A nanobody against an F420-dependent oxidoreductase

The surface covered by this nanobody combined aromatic and other nonpolar side chains with charged groups of both signs, spread over strands, helices and loops. It belonged to a TIGR03618 family F420-dependent PPOX class oxidoreductase from Microbacteriaceae. All structures and outcomes described here were computed rather than measured, and real binding may differ.

Target sequence: MSQSPVPADLVDLLERPLFGMLGTIRPNDTVQVNPMWFEYDGEHLRFTHTTYRQKYRNLAHNPAMSLLVVDPDDPMRFLECRGKLVEIVPDPTGAFYSRLDARYGSADPMTPPDAVDRIILVMSIERTQRK

Starting nanobody: QVQLVESGGGSVQAGGSLRLSCAASGSTSSIDDMGWFRQAPGKEREGVAALNLKRGTTYYADSVKGRFTVSLDNAKNTVYLQMNSLKPEDTALYYCAASGPENDMPFYPEFMNYWGQGTQVTVSA

Predicted complex (target, then binder):
Amino acid sequence: MSQSPVPADLVDLLERPLFGMLGTIRPNDTVQVNPMWFEYDGEHLRFTHTTYRQKYRNLAHNPAMSLLVVDPDDPMRFLECRGKLVEIVPDPTGAFYSRLDARYGSADPMTPPDAVDRIILVMSIERTQRK
Amino acid sequence: QVQLVESGGGSVQAGGSLRLSCAASGSTSSIDDMGWFRQAPGKEREGVAALNLKRGTTYYADSVKGRFTVSLDNAKNTVYLQMNSLKPEDTALYYCAASGPENDMPFYPEFMNYWGQGTQVTVSA
């Protein structure tokens, strides 16, 4: 296995429960950026989403994705991950949603009432930019 | 541009009821979720109840389940929070909030796009 594109001295930005600013391309070819919960497994980034919301439509149009994570203690320390949607995994029990809820601080993670519509967006990391 | 205006707050004795209203105006076709959040003195803002406008899915904090009901009047672009069996710990400033179709976390204040100014609810013992 060759060298990971994620710099070892910045991997903490993906491992801490920080909000990531996720960029996607809307069907009209304009950019959309919004904050997201995410999880990094050492290879991919994972996001909870639903089939009826905007990012599902954006990614059907163009699979390109960019995630920016900024160190909350130093705004000049950041990591951008660039890649694409490589897989959509159903989450019909909402288990991944609940895992993210716990990761981001909930002592009693919610089972989402929209679980039947829940999916996991799996993002490749193909390039990174750092400071 | 979405404006949210809350009404219906006030003072009530424990065991009583209040109904909050949140009238939405402006670019309301751009919102997918509306909900109610509250902030008690010295505490962080927390989700109380939320509703997805397309699917009708409702979200409730465990502390209010069975007592509070969120509902929508499409004709008036208005979301309601019916609060029954009120307790002193329900005392807070209640905010209406809304978010667009990019938001998958409609029960978490940090993901909401638009906020009302808030309406005070005070429940005395």
């Amino acid at each position: 296995m060759s060298q990971s594109p994620v710099p070892a001295d910045l991997v903490d930005l993906l491992e801490r429960p920080l909000f990531g600013m996720l960029g996607t391309i809307r069907p009209n070819d304009t950019v959309q950026v919004n904050p997201m919960w995410f999880e990094y497994d050492g290879e991919h980034l994972r996001f909870t989403h639903t089939t009826y919301r905007q990012k599902y439509r954006n990614l059907a149009h163009n699979p390109a994705m960019s995630l920016l994570v900024v160190d909350p203690d130093d705004p000049m320390r950041f990591l951008e991950c660039r890649g694409k949607l490589v897989e959509i995994v159903p989450d019909p029990t909402g288990a991944f949603y609940s895992r993210l809820d716990a990761r981001y601080g909930s002592a009693d993670p919610m089972t989402p009432p929209d679980a039947v519509d829940r999916i996991i967006l799996v993002m490749s990391i193909e390039r990174t930019q750092r400071k | 541009q979405v404006q949210l205006v809350e009404s219906g707050g006030g003072s009530v004795q424990a065991g009583g009821s209040l109904r909050l209203s949140c009238a939405a105006s402006g670019s309301t076709s751009s919102i997918d979720d509306m909900g109610w959040f509250r902030q008690a003195p010295g505490k962080e803002r927390e989700g109380v109840a939320a509703l997805n406008l397309k699917r009708g899915t409702t979200y409730y904090a465990d502390s209010v389940k069975g007592r509070f009901t969120v509902s929508l009047d499409n004709a008036k672009n208005t979301v309601y929070l019916q609060m029954n069996s009120l307790k002193p710990e329900d005392t807070a400033l209640y905010y209406c909030a809304a978010s667009g179709p990019e938001n998958d976390m409609p029960f978490y204040p940090e993901f909401m796009n638009y906020w009302g100014q808030g309406t005070q609810v005070t429940v005395s013992a």

Residues are numbered sequentially along each chain, without an antibody numbering scheme. Every replacement was made in the binder, whose three binding loops are CDR1, CDR2 and CDR3, and each candidate was built from the running best and compared with it.

Variant P101L/F111V, modelled against the target, showed a large loss in affinity. In the starting CDR3, Pro101 had packed against target Gln54 and shared a backbone hydrogen bond with it, while Phe111 lay against target Phe19, Pro35 and Trp37. Valine may have been too small for that nonpolar patch, but the candidate could not be placed reliably. The starting design remained the running best.

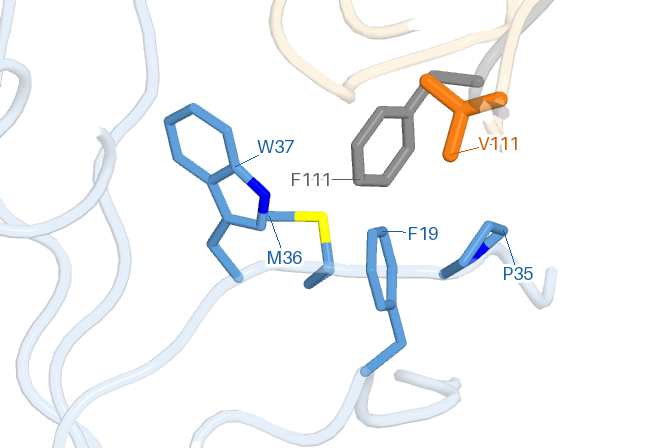
F111V beside target Phe19, Pro35 and Trp37, with the old side chain gray, the new one orange and target residues blue. These views use one predicted model apiece and draw its polar contacts as dashes; the text follows the consensus of the predictions, so the two can differ.

Put simply, D32F with K54Y was predicted to make the binder stick more tightly. Asp32 in CDR1 had only grazed target Arg53, and Lys54 in CDR2 had no lasting partner. Now Phe32 packed against target Tyr52 and Arg53, and Tyr54 also met Tyr52. The added aromatic packing plausibly outweighed a lost contact between binder Met105 and target Thr48. Both replacements were carried forward.

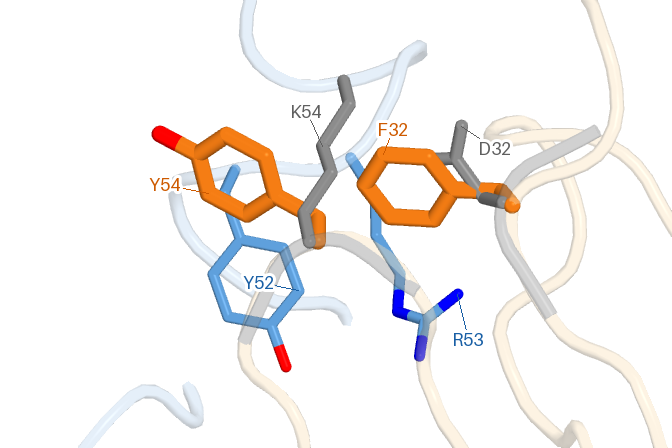
D32F and K54Y with target Tyr52 and Arg53.

Judged against the running best, F32D with R55K conferred diminished predicted binding. In CDR2, Lys55 preserved arginine's packing on target Tyr52 and its salt bridge to Asp117. Asp32, however, gave up the ring's packing on target Tyr52 and Arg53, which seemed the likelier cost. The pair was dropped.

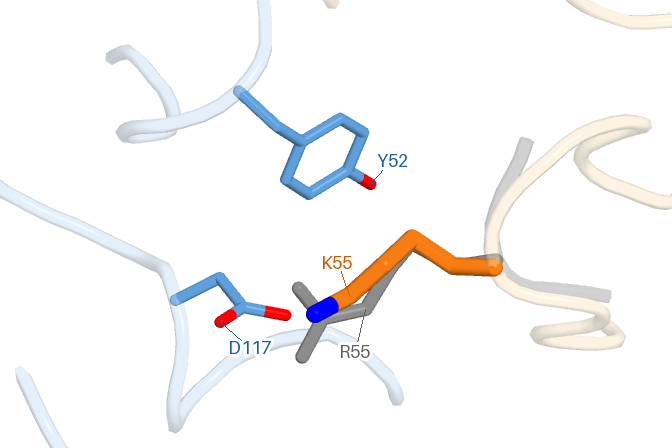
R55K with target Tyr52 and Asp117.

F32G with Y59W gave a much worse binder in the prediction. Glycine left position 32 without a steady contact. In CDR2, Trp59 still covered target Met110 and Pro113 but lacked the hydrogen bond that tyrosine had made to Asp114. Binder Pro101 also lost its hold on target Gln54, so the damage may have had several sources.

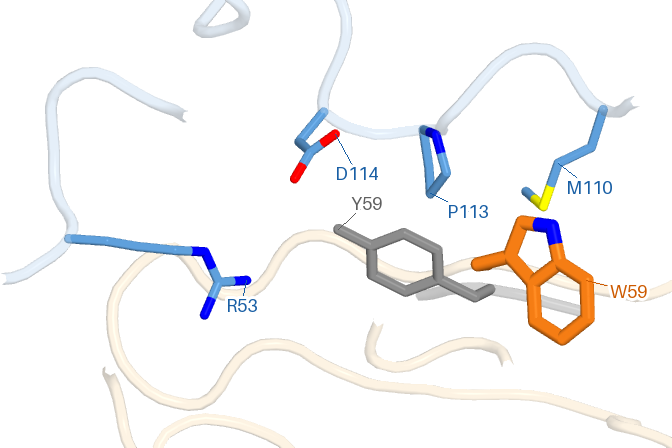
Y59W with target Met110, Pro113 and Asp114.

All told, the F107L/Y108H variant was expected to bind more strongly. In CDR3, Leu107 packed on target Met110 as phenylalanine had. His108 retained tyrosine's contact with target Trp37 and its hydrogen bond to Asp101, though it no longer packed against that aspartate. The smaller side chains may have fitted more easily, but the contacts did not explain the gain. This candidate became the running best, with binder Tyr59 now resting on target Pro113 and Asp114.

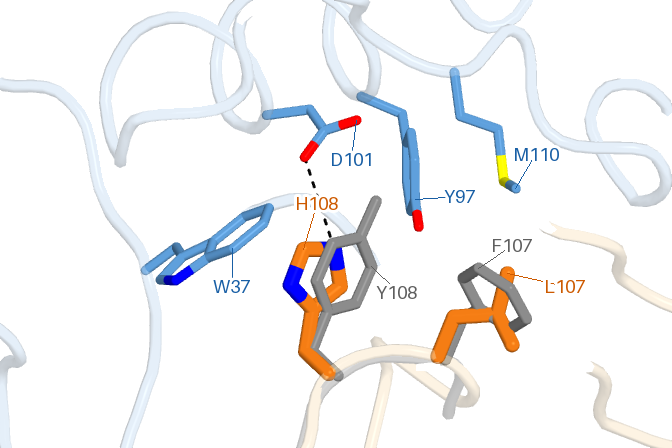
F107L and Y108H with target Trp37, Asp101 and Met110.

Versus the running best, the N52D/Y59M variant was predicted to be much the weaker binder. In CDR2, Asn52 had only brushed target Tyr52 and Arg53. Aspartate gained a hydrogen bond to the former and a salt bridge to the latter, but sat near the like charge of target Asp114. Met59 packed on target Met110 and Pro113 without bonding to Asp114. Repulsion and the missing bond may together have outweighed the gains.

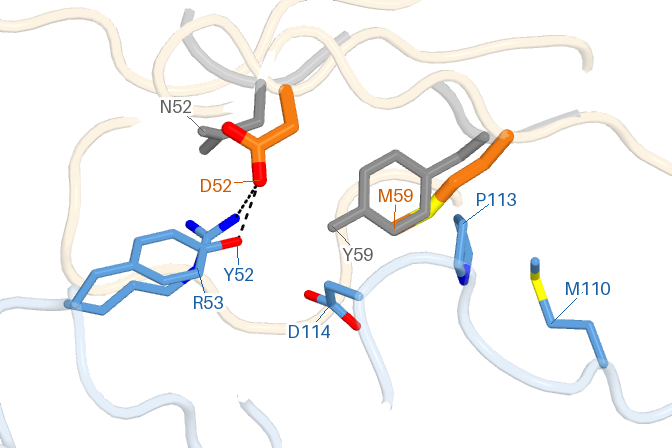
N52D and Y59M with target Tyr52, Arg53, Met110, Pro113 and Asp114.

Variant Y59L/P101S showed a large loss in computed affinity. Leucine could not supply the hydrogen bond from binder Tyr59 to target Asp114, and serine removed the proline ring that had lain against target Gln54. With no dependable model of the complex, the new contacts were unknown.

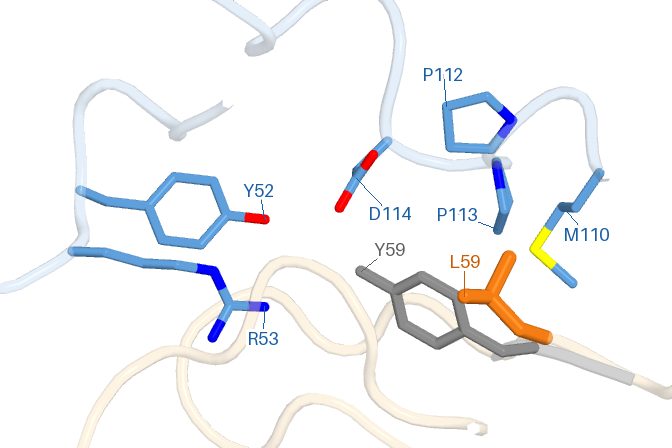
Y59L laid onto the earlier design's pose, near target Met110, Pro113 and Asp114.

In short, N52F with H108F was expected to make the binder stick far less tightly. Phe52 reached target Pro113 and Asp114, but binder Thr57 lost Asp114 and binder Arg55 lost its packing on target Tyr52, suggesting that the bulky ring disturbed CDR2. Phe108 kept histidine's contact with target Trp37 but had no polar group to bond with Asp101.

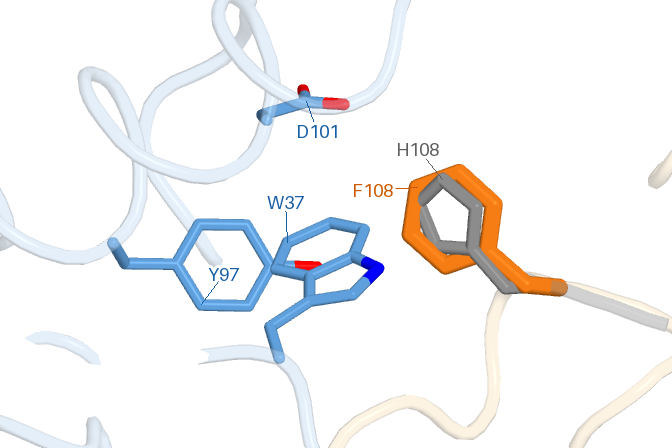
H108F with target Trp37, Tyr97 and Asp101.

Measured only by prediction against the running best, Y59F with L107V conferred greatly diminished binding. Val107 still touched target Met110, and Phe59 packed on Met110 and Pro113. Without the hydroxyl, however, the bond to target Asp114 vanished, and neighbouring binder Thr57 lost its contacts too. A new salt bridge from binder Glu102 to target Arg26 evidently did not compensate.

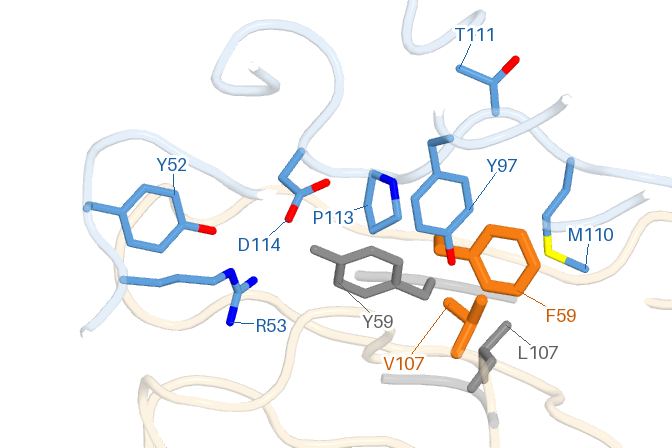
Y59F and L107V with target Met110, Pro113 and Asp114.

F32D with H108Y yielded a far worse binder, as modelled. Tyr108 matched histidine's contacts with target Trp37 and Asp101, whereas Asp32 again merely skimmed target Arg53. Binder Tyr54 also parted from target Tyr52, and binder Leu107 from target Met110. Since the pair undid one replacement from each earlier gain, both reversals may have mattered.

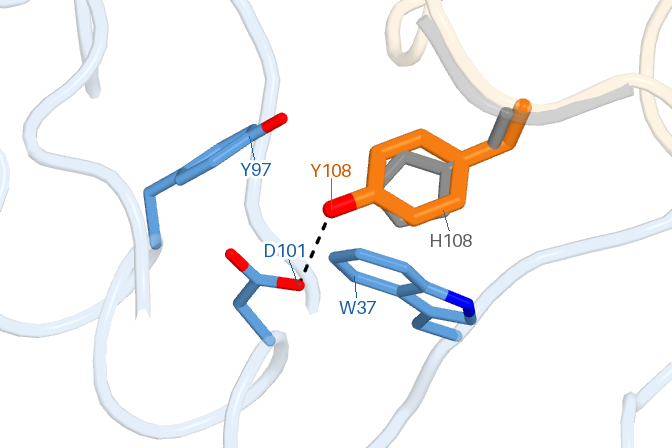
H108Y with target Trp37, Tyr97 and Asp101.

Overall, the F32N/N103T variant was predicted to bind much more weakly. In CDR3, Thr103 preserved asparagine's backbone hydrogen bond to target Arg53, but Asn32 made only glancing contact with target Tyr52 and Arg53. Binder Met105 also lost target Tyr97. The missing ring was a plausible cause, although the branched threonine may have strained its loop.

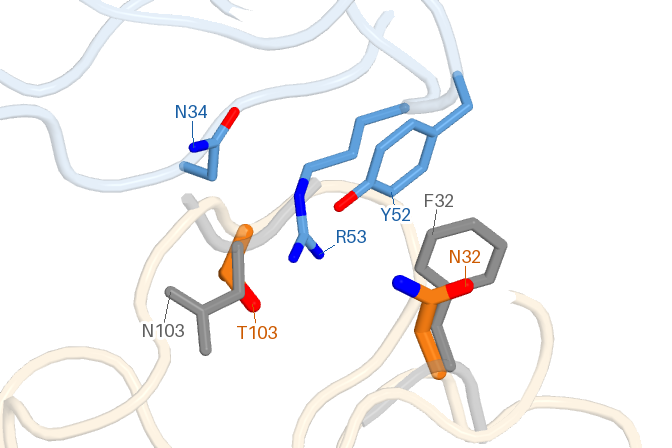
F32N and N103T with target Asn34, Tyr52 and Arg53.

Beside the running best, the F32Y/M105N variant was by far the weaker binder in the model. Tyr32 retained packing on target Tyr52 but not on Arg53. In CDR3, Met105 had spanned target Trp37 and Tyr97, whereas the shorter, polar Asn105 reached only Trp37 and probably suited those aromatic surroundings poorly.

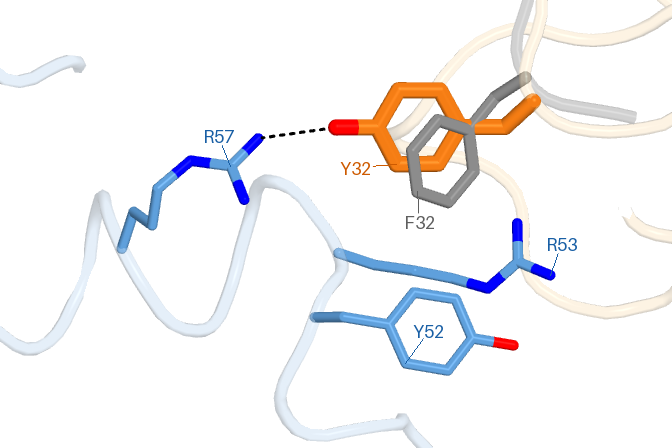
F32Y with target Tyr52, Arg53 and Arg57.

Variant Y59N/P101L suffered a large loss in predicted affinity. Asparagine was probably too short to reproduce the packing and bonding of binder Tyr59 at target Pro113 and Asp114, and leucine lacked the backbone constraint of binder Pro101 beside target Gln54. No trustworthy arrangement emerged to test either idea.

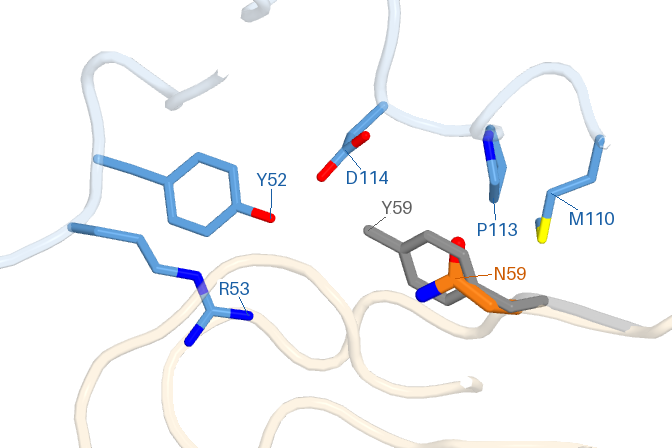
Y59N with target Met110, Pro113 and Asp114.

Simply stated, D33N with D104N was predicted to make the binder stick much less tightly. Asp33 in CDR1 had formed a salt bridge with target Arg53, and Asp104 in CDR3 another with target Arg118, along with a hydrogen bond to His49. The amides kept the shape but removed both charges, which may explain why the candidate found no convincing position on the target.

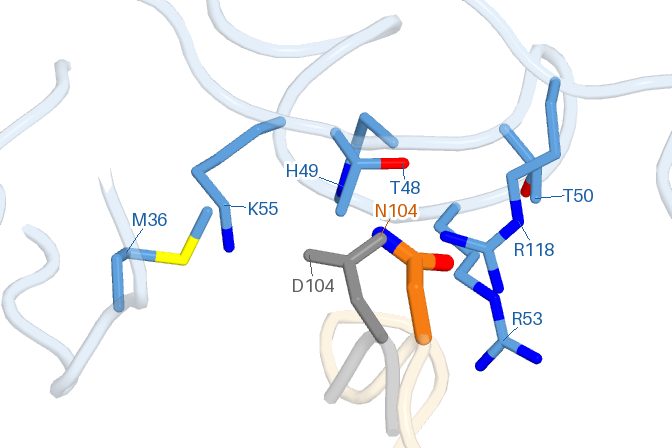
D104N laid onto the earlier design's pose, near target His49, Arg53 and Arg118.

Compared with the running best, R55S with D104E conferred diminished binding in the model. Ser55 still touched target Tyr52 but lost the salt bridge to Asp117. Glu104 kept hydrogen bonds to target His49 and Arg118 and added contact with Met36, yet formed no salt bridge with Arg118. Retaining the charge was apparently not enough to preserve that pairing, and this candidate was also set aside.

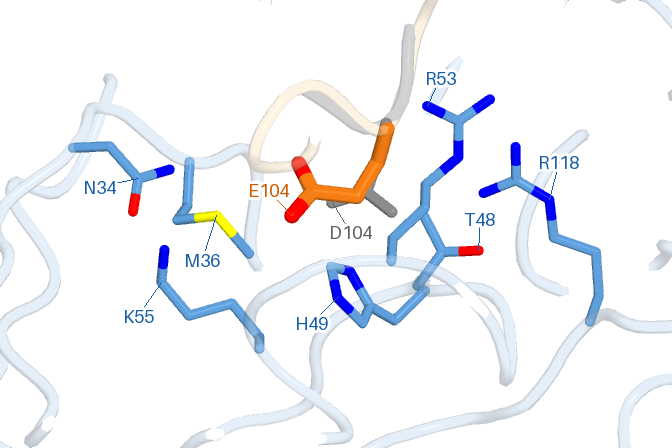
D104E with target Met36, His49 and Arg118.

The best design overall therefore carried D32F, K54Y, F107L and Y108H. It was predicted to bind far better than the starting nanobody, with moderate confidence in the modelled interface.

Final nanobody: QVQLVESGGGSVQAGGSLRLSCAASGSTSSIFDMGWFRQAPGKEREGVAALNLYRGTTYYADSVKGRFTVSLDNAKNTVYLQMNSLKPEDTALYYCAASGPENDMPLHPEFMNYWGQGTQVTVSA

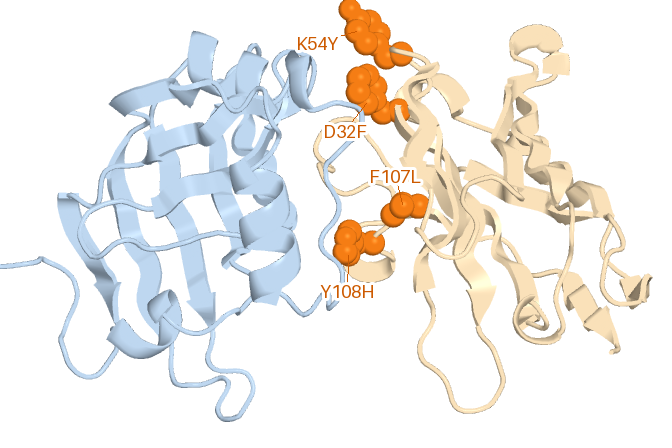
The whole final complex, with the target pale blue, the binder pale orange and side chains that differ from the start as orange spheres.

Because replacements came in pairs, the preferences of single positions remained inferences. The predictions favored aromatic packing around target Tyr52 and Arg53, supplied by binder Phe32 and Tyr54, and a tyrosine at binder position 59 to bond with target Asp114. They favored keeping three salt bridges, from binder Asp33, Arg55 and Asp104 to target Arg53, Asp117 and Arg118, respectively. In CDR3 they favored Pro101 against target Gln54, nonpolar Met105 and Phe111 around target Trp37, Leu107 on target Met110, and His108 as a compact ring able to bond with target Asp101.

The changes to avoid, by the same predictions, were small or polar residues at binder position 32, loss of the hydroxyl at 59, an acid or a bulky ring at 52, neutralizing the two aspartates, and shortening the nonpolar side chains beside target Trp37.